# Fitting a nanobody to 2-hydroxychromene-2-carboxylate isomerase

This site on 2-hydroxychromene-2-carboxylate isomerase, from Pseudomonadota, mixes greasy side chains with charged groups and exposed loop backbone. A binder has to cover the nonpolar patches while leaving the polar atoms either a hydrogen-bond partner or access to water.

The target sequence is: MAALEFWFDFGSNYSYLSAMRIEALAREKQVPVIWKPFLLGVVFKALGWETSPFILQKLKGDYMWRDMARQCEKYGLPWRQPGTFPRTALLPMRVALIGADQGWIAPFARSMMTMNFAEDRDIDNLEAVSEALEGLGLNARATLALALTQDNKLRLRRQTEQAQALKLFGAPSFLSGGELFWGNDRLDDALAHAAASRR

The starting nanobody is: QVQLVESGGGMVQPGGSLRLSCAASGFKLSYFVMHWVRRAPGKGPEWVSTIYYGNGKTSYADSVEGRFTISRDNAKNTLYLQMNSLKPEDTALYYCAKSSFGGYDDKYDYWGQGTQVTVSS

Modelled complex:
């Protein structure tokens, strides 16, 4: 069965729009979704950027914040513009890999994205991550211990290196049968492509 | 080449004030989250304060809130820490630090050499 790969970083504001919507949309089209955490900052640095392109290009960044508000209104998603940007999310990203293995990455990601972009909270800390895990009925201490192992840290590094090998340059990104779709405004196209490939 | 140079430390009596400076070169400090971090003798690093870009939001460790103020001058590419009502426990080597961008492990990717603050009678 052809699956859609959803490559994301919790610090990515446009990934918020996709993360909150992708499971319902994919279920409607009977497309399996594989969630793929990767470190967008590493990709940007490898492409030669000192920081997020939205910070480097102020007019584009200002447009992005206005566009985020419009898209959240369109989709009925809660939105609070971050007081700081870009946001680090290294610990949540490490935990997300455990969630991918154990089958709870999607609700964990929605919780982290809500904290970050609907509540304007710092998520790169033990307290925020534990809250999300406990809200899912999970043992936060045990899960964090797994997430912080050297093996899991290397897994996130290797998955980020895979994103680079697949030529990803931004988030969210979607892969359908090797075809790359970039941006939340391409989520529907990516799902349609994956659905058509099943036929 | 990225470089951070702290200055403005010195000896001061309890209750006194100092203003630390951190001159940045090789990058625009306004693009990054910037921090003050201190190391007391024989201790590991202790976070003191953070300034964010955008709306200029700031945050402080509980031990210094209300006494210290972080600020920046983007035209001079310089970070500041105004320290008031100094206490002996504020004695430390003070560093400015740049948040990591594109790293896997480190919270800070560059540190200055530090400037010594000594608070004693």
């Amino acid at each position: 069965m052809a699956a859609l790969e959803f490559w994301f970083d919790f610090g990515s504001n446009y990934s918020y729009l996709s993360a909150m919507r992708i499971e319902a949309l994919a279920r409607e089209k009977q497309v399996p979704v594989i969630w793929k955490p990767f470190l967008l900052g590493v990709v940007f640095k490898a492409l030669g950027w000192e920081t997020s392109p939205f910070i480097l290009q102020k007019l584009k960044g200002d447009y992005m914040w206005r566009d985020m508000a419009r898209q959240c209104e369109k989709y009925g998603l809660p939105w609070r513009q971050p007081g700081t940007f870009p946001r680090t999310a290294l610990l949540p990203m490490r935990v997300a890999l455990i969630g991918a293995d154990q089958g709870w990455i999607a609700p964990f990601a929605r919780s982290m994205m809500t904290m970050n972009f609907a509540e304007d909270r710092d998520i790169d800390n033990l307290e925020a991550v534990s809250e999300a895990l406990e809200g899912l009925g999970l043992n936060a201490r045990a899960t964090l211990a797994l997430a912080l192992t050297q093996d899991n840290k290397l897994r996130l590094r290797r998955q980020t290196e895979q994103a680079q090998a697949l030529k990803l340059f931004g988030a969210p990104s979607f892969l359908s049968g090797g075809e790359l779709f970039w941006g939340n405004d391409r989520l529907d196209d990516a799902l349609a492509h994956a659905a058509a490939s099943r036929r | 080449q990225v470089q951070l140079v702290e200055s403005g430390g010195g000896m001061v009596q309890p209750g006194g004030s100092l203003r630390l400076s951190c001159a940045a070169s090789g990058f625009k400090l306004s693009y990054f989250v910037m921090h003050w971090v201190r190391r007391a003798p024989g201790k590991g690093p202790e976070w003191v304060s953070t300034i964010y870009y955008g709306n200029g939001k700031t945050s402080y460790a509980d031990s210094v809130e209300g006494r210290f103020t972080i600020s920046r001058d983007n035209a001079k590419n310089t970070l500041y820490l105004q320290m008031n009502s100094l206490k002996p426990e504020d004695t430390a080597l003070y560093y400015c630090a740049k948040s990591s961008f594109g790293g896997y492990d480190d919270k800070y990717d560059y540190w200055g050499q530090g400037t010594q603050v000594t608070v004693s009678s």

Every verdict on binding here is a prediction drawn from a computed model of the interface, and neither structures nor outcomes are measured. Numbering runs sequentially along each chain rather than by an antibody scheme.

## Step 1: F to L at position 101, G to R at position 102

Together, these CDR3 replacements are predicted to diminish binding relative to the start. Binder F101 lies against target G41, F44, K45, E50 and T51, while binder G102 only grazes target G41, V42 and K45. The variant has no reliable pose. Losing the ring could hurt, as could bringing arginine near a lysine.

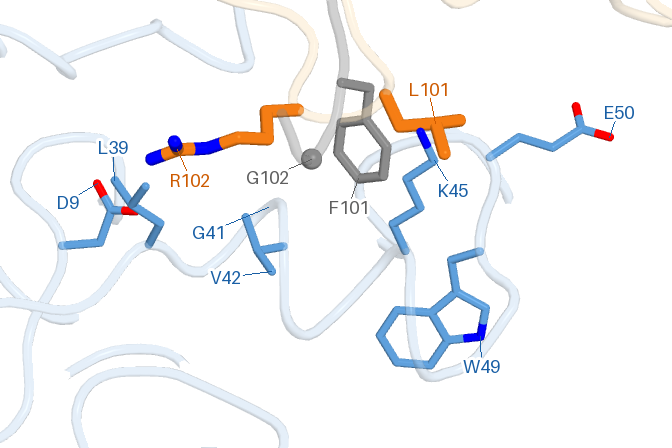
F to L at 101 and G to R at 102, overlaid on the earlier pose, with old side chains gray, new ones orange and target residues, including G41, V42 and K45, blue. In every panel, a dashed line is a polar contact in that particular model; some don't hold up in repeat predictions, and the text doesn't count them.

## Step 2: F to M at position 101

Methionine at 101 scores below the starting design. It keeps a hydrophobic side chain but trades a rigid, flat face for a flexible chain. Its placement is uncertain, so I can only infer that the patch around target F44 prefers a ring.

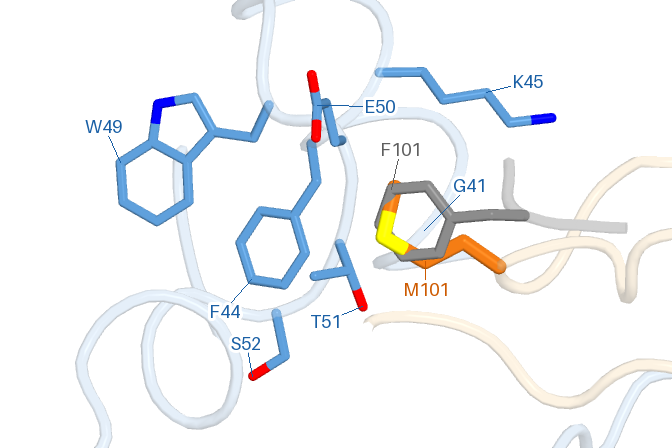
F to M at 101, with target G41, F44, K45 and T51.

## Step 3: Y to N at position 31, D to S at position 105

This pair makes a poorer predicted binder. In CDR1, Y31 covers target T51, I55 and L56, and in CDR3, D105 forms a salt bridge with target R94. The new contacts are unresolved, but the variant gives up both an aromatic surface and a charge, and either might matter.

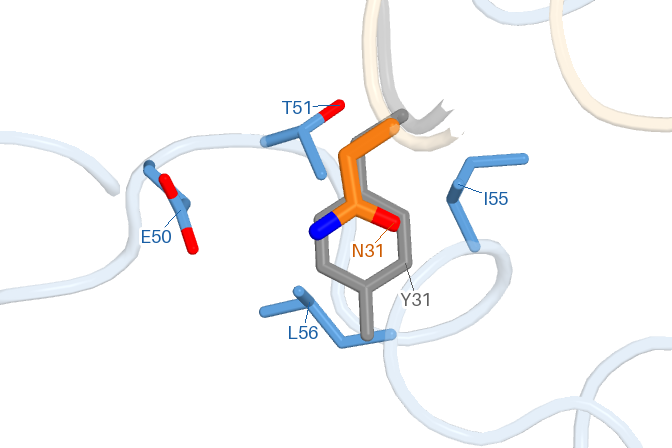
Y to N at 31, with target T51, I55 and L56.

## Step 4: G to A at position 102

With alanine at 102, the nanobody is predicted to bind worse. Only a methyl is added where glycine skims target G41, V42 and K45. No dependable pose emerges; space may be tight, or the loop may need glycine's backbone freedom.

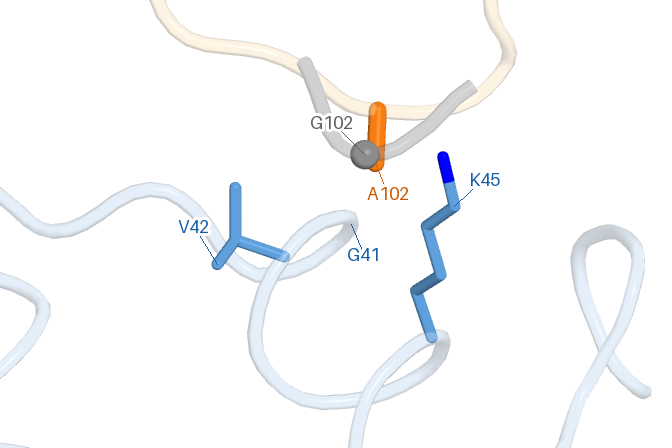
G to A at 102, with target G41, V42 and K45.

## Step 5: G to F at position 102

Phenylalanine here also scores below the start. A ring could in principle cover target V42, which glycine hardly reaches, but the model settles on no trustworthy arrangement for it.

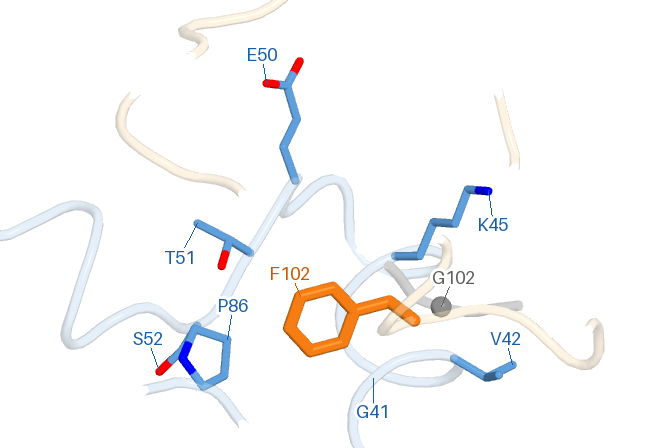
G to F at 102, with target G41, V42, K45 and P86.

## Step 6: Y to L at position 52, Y to W at position 104

The combination is predicted to diminish binding. Binder Y52 rests on target T84. Binder Y104 sits among target L39, V42, R157 and T160, with a backbone hydrogen bond to R94. Tryptophan may be too wide for that niche, though two changes and an uncertain pose leave the cause open.

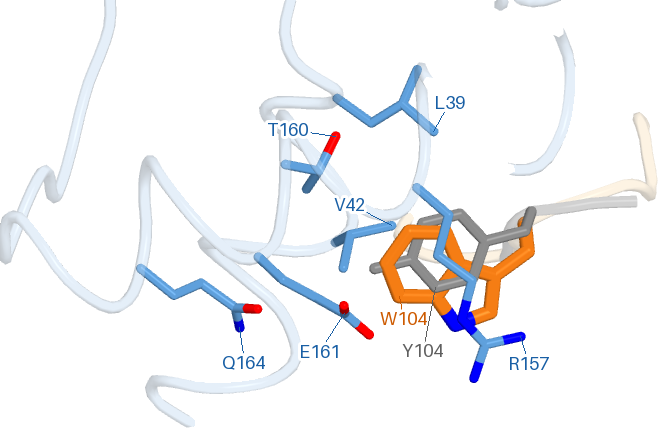
Y to W at 104, with target L39, V42, R157 and T160.

## Step 7: G to T at position 102

Threonine gives a poorer predicted binder than glycine. Its contacts cannot be assigned, but a side chain that branches next to the backbone would restrict the loop where it passes target G41 and V42.

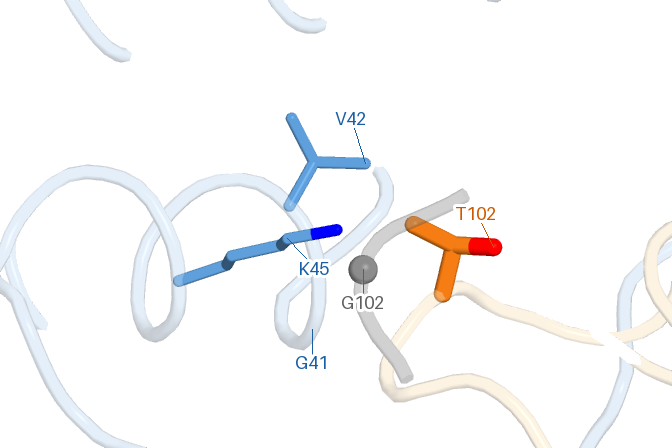
G to T at 102, overlaid on the earlier pose, with target G41, V42 and K45.

## Step 8: F to Y at position 101

Tyrosine scores about level with the start, and F101 stays. Although the pose is unsettled, the contrast with methionine suggests that an aromatic ring is useful near target F44 and that a hydroxyl adds little.

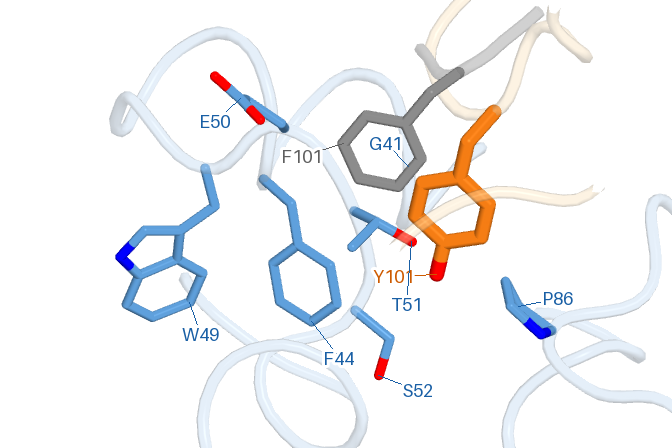
F to Y at 101, with target G41, F44, E50 and T51.

## Step 9: Y to E at position 52

Glutamate in CDR2 is predicted to diminish binding. It removes the ring that leans on target T84, and its own position is unclear. A carboxylate is costly to strip of water and would be a poor neighbor for the target loop's carbonyls.

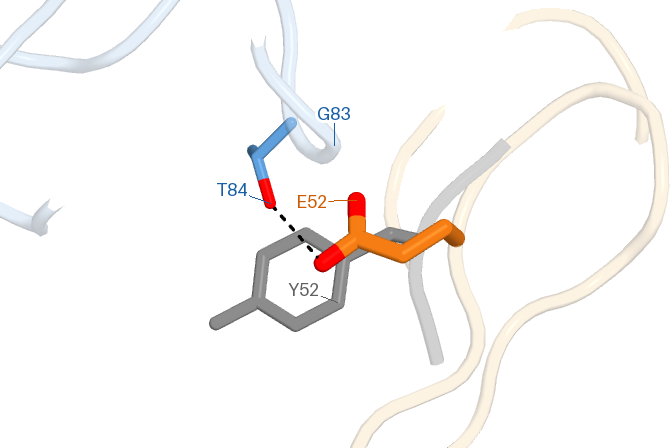
Y to E at 52, with target G83 and T84.

## Step 10: G to M at position 102

The methionine variant scores below the start, which is still the best design so far. Again there is no firm pose. Even a flexible, unbranched side chain seems unwelcome beside target G41, V42 and K45.

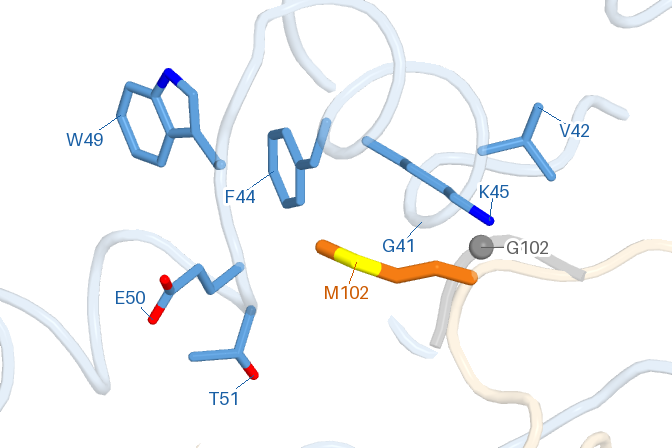
G to M at 102, with target G41, V42 and K45.

## Step 11: Y to F at position 31, G to S at position 103

This pair is predicted to boost binding, and both replacements carry forward. Binder F31 keeps target L56 but loses the tyrosine's contacts with T51 and I55. Binder S103 just brushes target V42, where glycine brushed L39 too. These contacts do not explain the gain, and neither replacement can claim it alone.

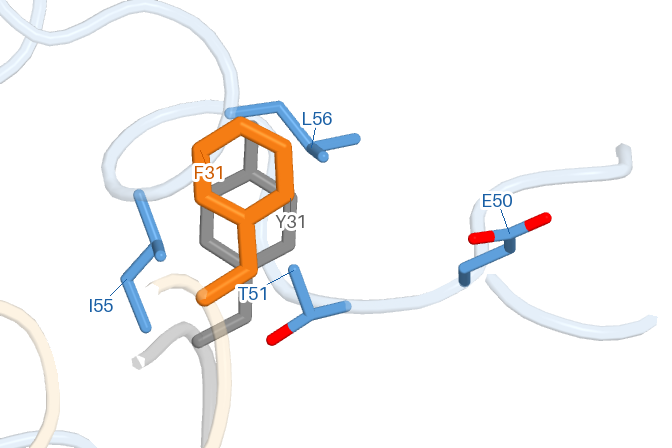
Y to F at 31, with target T51, I55 and L56.

## Step 12: Y to T at position 52, G to T at position 102

The double threonine variant scores far below the best design so far. It removes the ring on target T84 and the glycine beside target G41, and cannot be placed reliably. Threonine at 102 was already unfavorable alone, so it probably contributes; the share of position 52 is unknown.

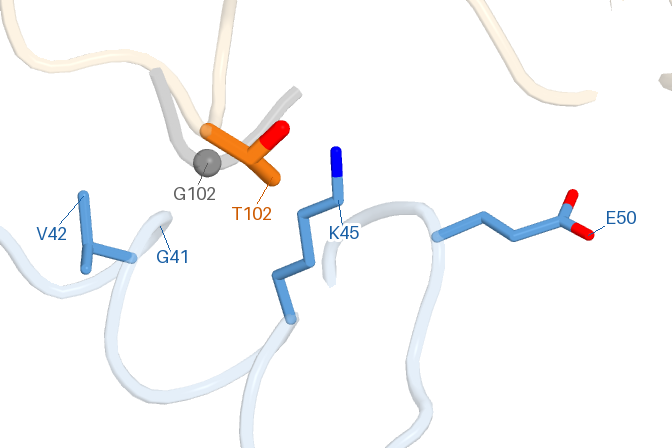
G to T at 102, with target G41, V42 and K45.

## Step 13: Y to S at position 52

With serine at 52, the design is predicted to bind better, and the replacement is kept. Packing on target T84 gives way to hydrogen bonds with the backbone of target G83 and F85. A small, neutral donor plausibly suits this loop better than tyrosine's bulk or glutamate's charge. Binder F31 also picks up target T51 and I55, including a backbone hydrogen bond to T51.

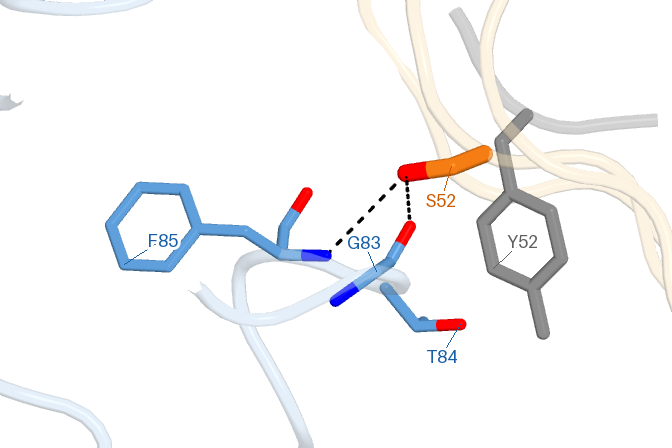
Y to S at 52, with target G83, T84 and F85.

## Step 14: V to L at position 33

Leucine at this CDR1 position makes a poorer predicted binder. Both side chains touch target T84, so the extra carbon finds no new partner, while binder K107 loses its contact with target T88. The longer chain may nudge the interface out of register.

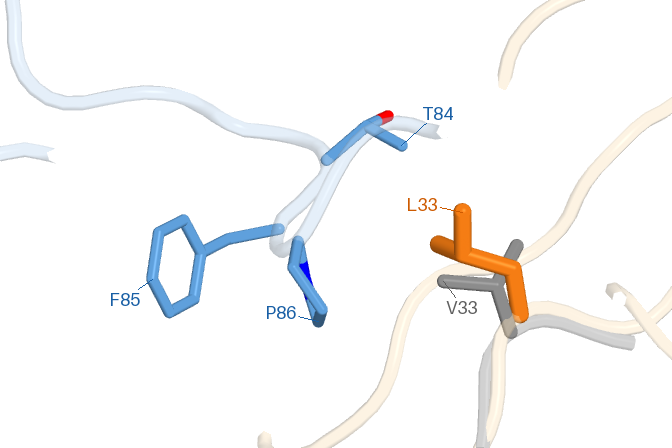
V to L at 33, with target T84, F85 and P86.

## Step 15: F to H at position 31

Histidine leaves predicted binding about unchanged, so F31 stays. The backbone hydrogen bond to target T51 survives, but packing on target E50, T51, I55 and L56 disappears. A new salt bridge between binder D105 and target R157 may compensate.

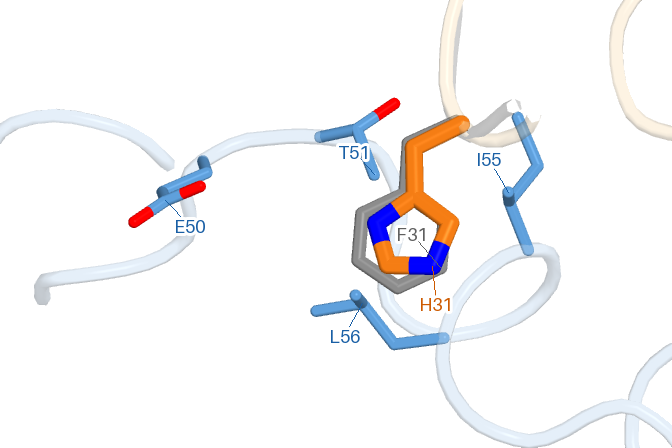
F to H at 31, with target E50, T51, I55 and L56.

## Step 16: G to V at position 102

The valine variant is predicted to bind far worse. Valine does press against target G41 and K45, and binder F101 gains target P86. However, F101 leaves target K45, and binder F31 loses both its packing and its hydrogen bond at target T51. Filling this small gap appears to disturb more valuable contacts elsewhere.

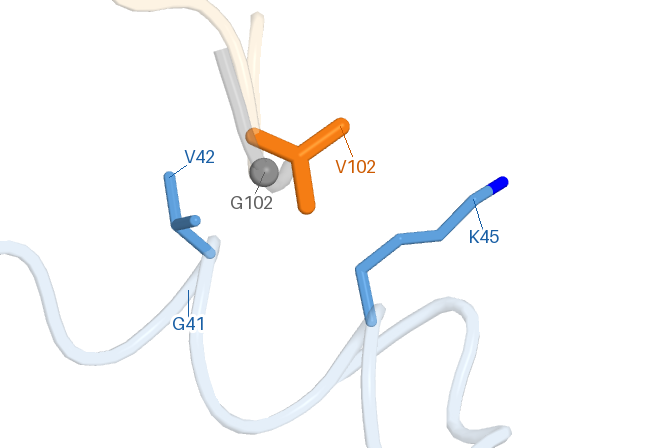
G to V at 102, with target G41, V42 and K45.

## Step 17: S to V at position 100

Valine at 100 scores below the best design so far. Like serine, it scarcely reaches target T88. Binder F101 gains target S52, while binder K107 loses target T88. The replacement seems to add nonpolar surface without burying it.

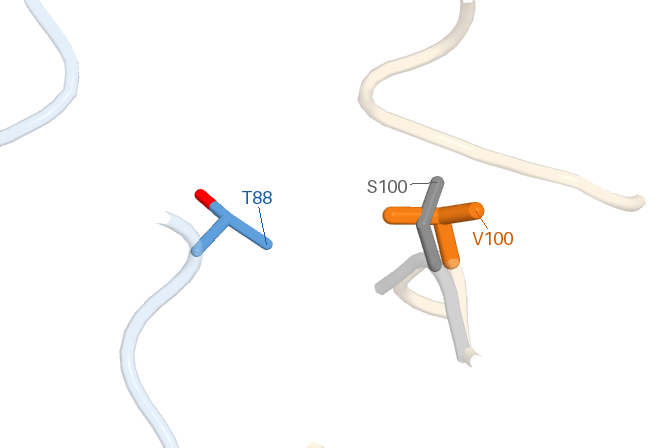
S to V at 100, with target T88.

## Step 18: S to F at position 100

Phenylalanine at 100 is predicted to boost binding and is kept. Where serine only skirted target T88, the ring lies against target G41, F44, T51, S52 and P86, taking over much of its neighbor's patch. Binder F101 leaves target K45, E50 and T51 for G11, L40 and P86. Phenylalanine apparently has the reach that valine lacks, letting two adjacent rings share the surface.

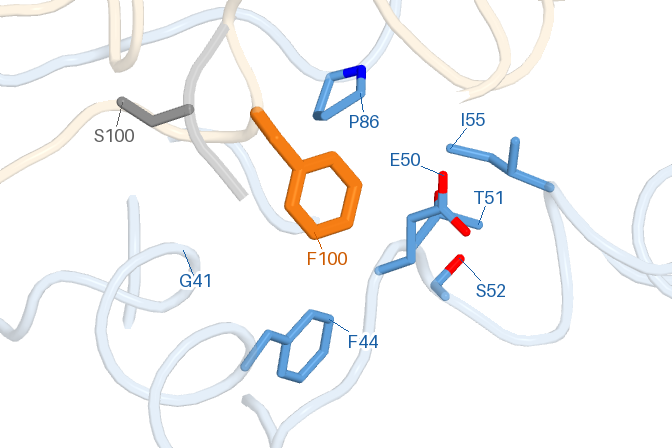
S to F at 100, with the old binder overlaid on the new pose, among target G41, F44, T51, S52 and P86.

## The resulting design

The best design overall comes from step 18 and scores far above the start, with a confidently modeled interface. It carries Y to F at position 31, Y to S at 52, S to F at 100 and G to S at 103.

Its sequence is: QVQLVESGGGMVQPGGSLRLSCAASGFKLSFFVMHWVRRAPGKGPEWVSTISYGNGKTSYADSVEGRFTISRDNAKNTLYLQMNSLKPEDTALYYCAKSFFGSYDDKYDYWGQGTQVTVSS

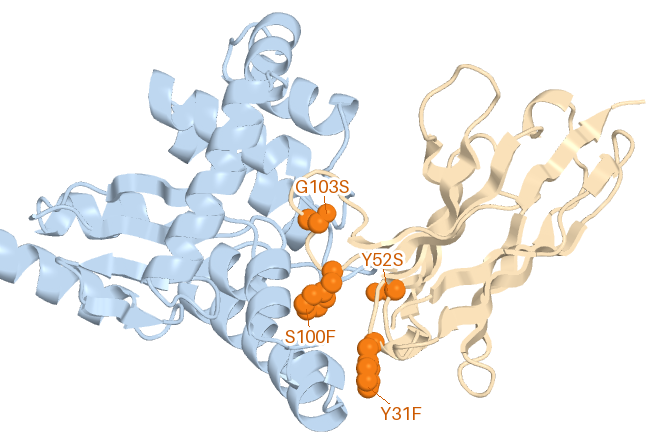
The whole final complex, with the target pale blue, the binder pale orange and side chains that differ from the start as orange spheres.

## What this target wants from a binder

The predictions favor an aromatic CDR3. Binder F100 and F101 cover the surface around target G41 and P86, while Y104 lies between target L39, V42, R157 and T160. In CDR1, F31 covers target I55 and L56, though histidine does about as well. At binder position 52, serine is favored, probably as a small hydrogen-bond partner for the backbone of target F85.

Other modeled contacts go untested, including binder F32 on target E50 and T51, Y53 hydrogen-bonded to target W65, K57 paired with target D120, and K107 against target T88 and D124.

Above all, the predictions favor keeping glycine at binder position 102, where every variant with a side chain scores lower. They also disfavor methionine at 101, glutamate at 52, leucine at 33 and valine at 100. Added bulk seems to pay when it reaches a nonpolar patch and its neighbors can still find good contacts.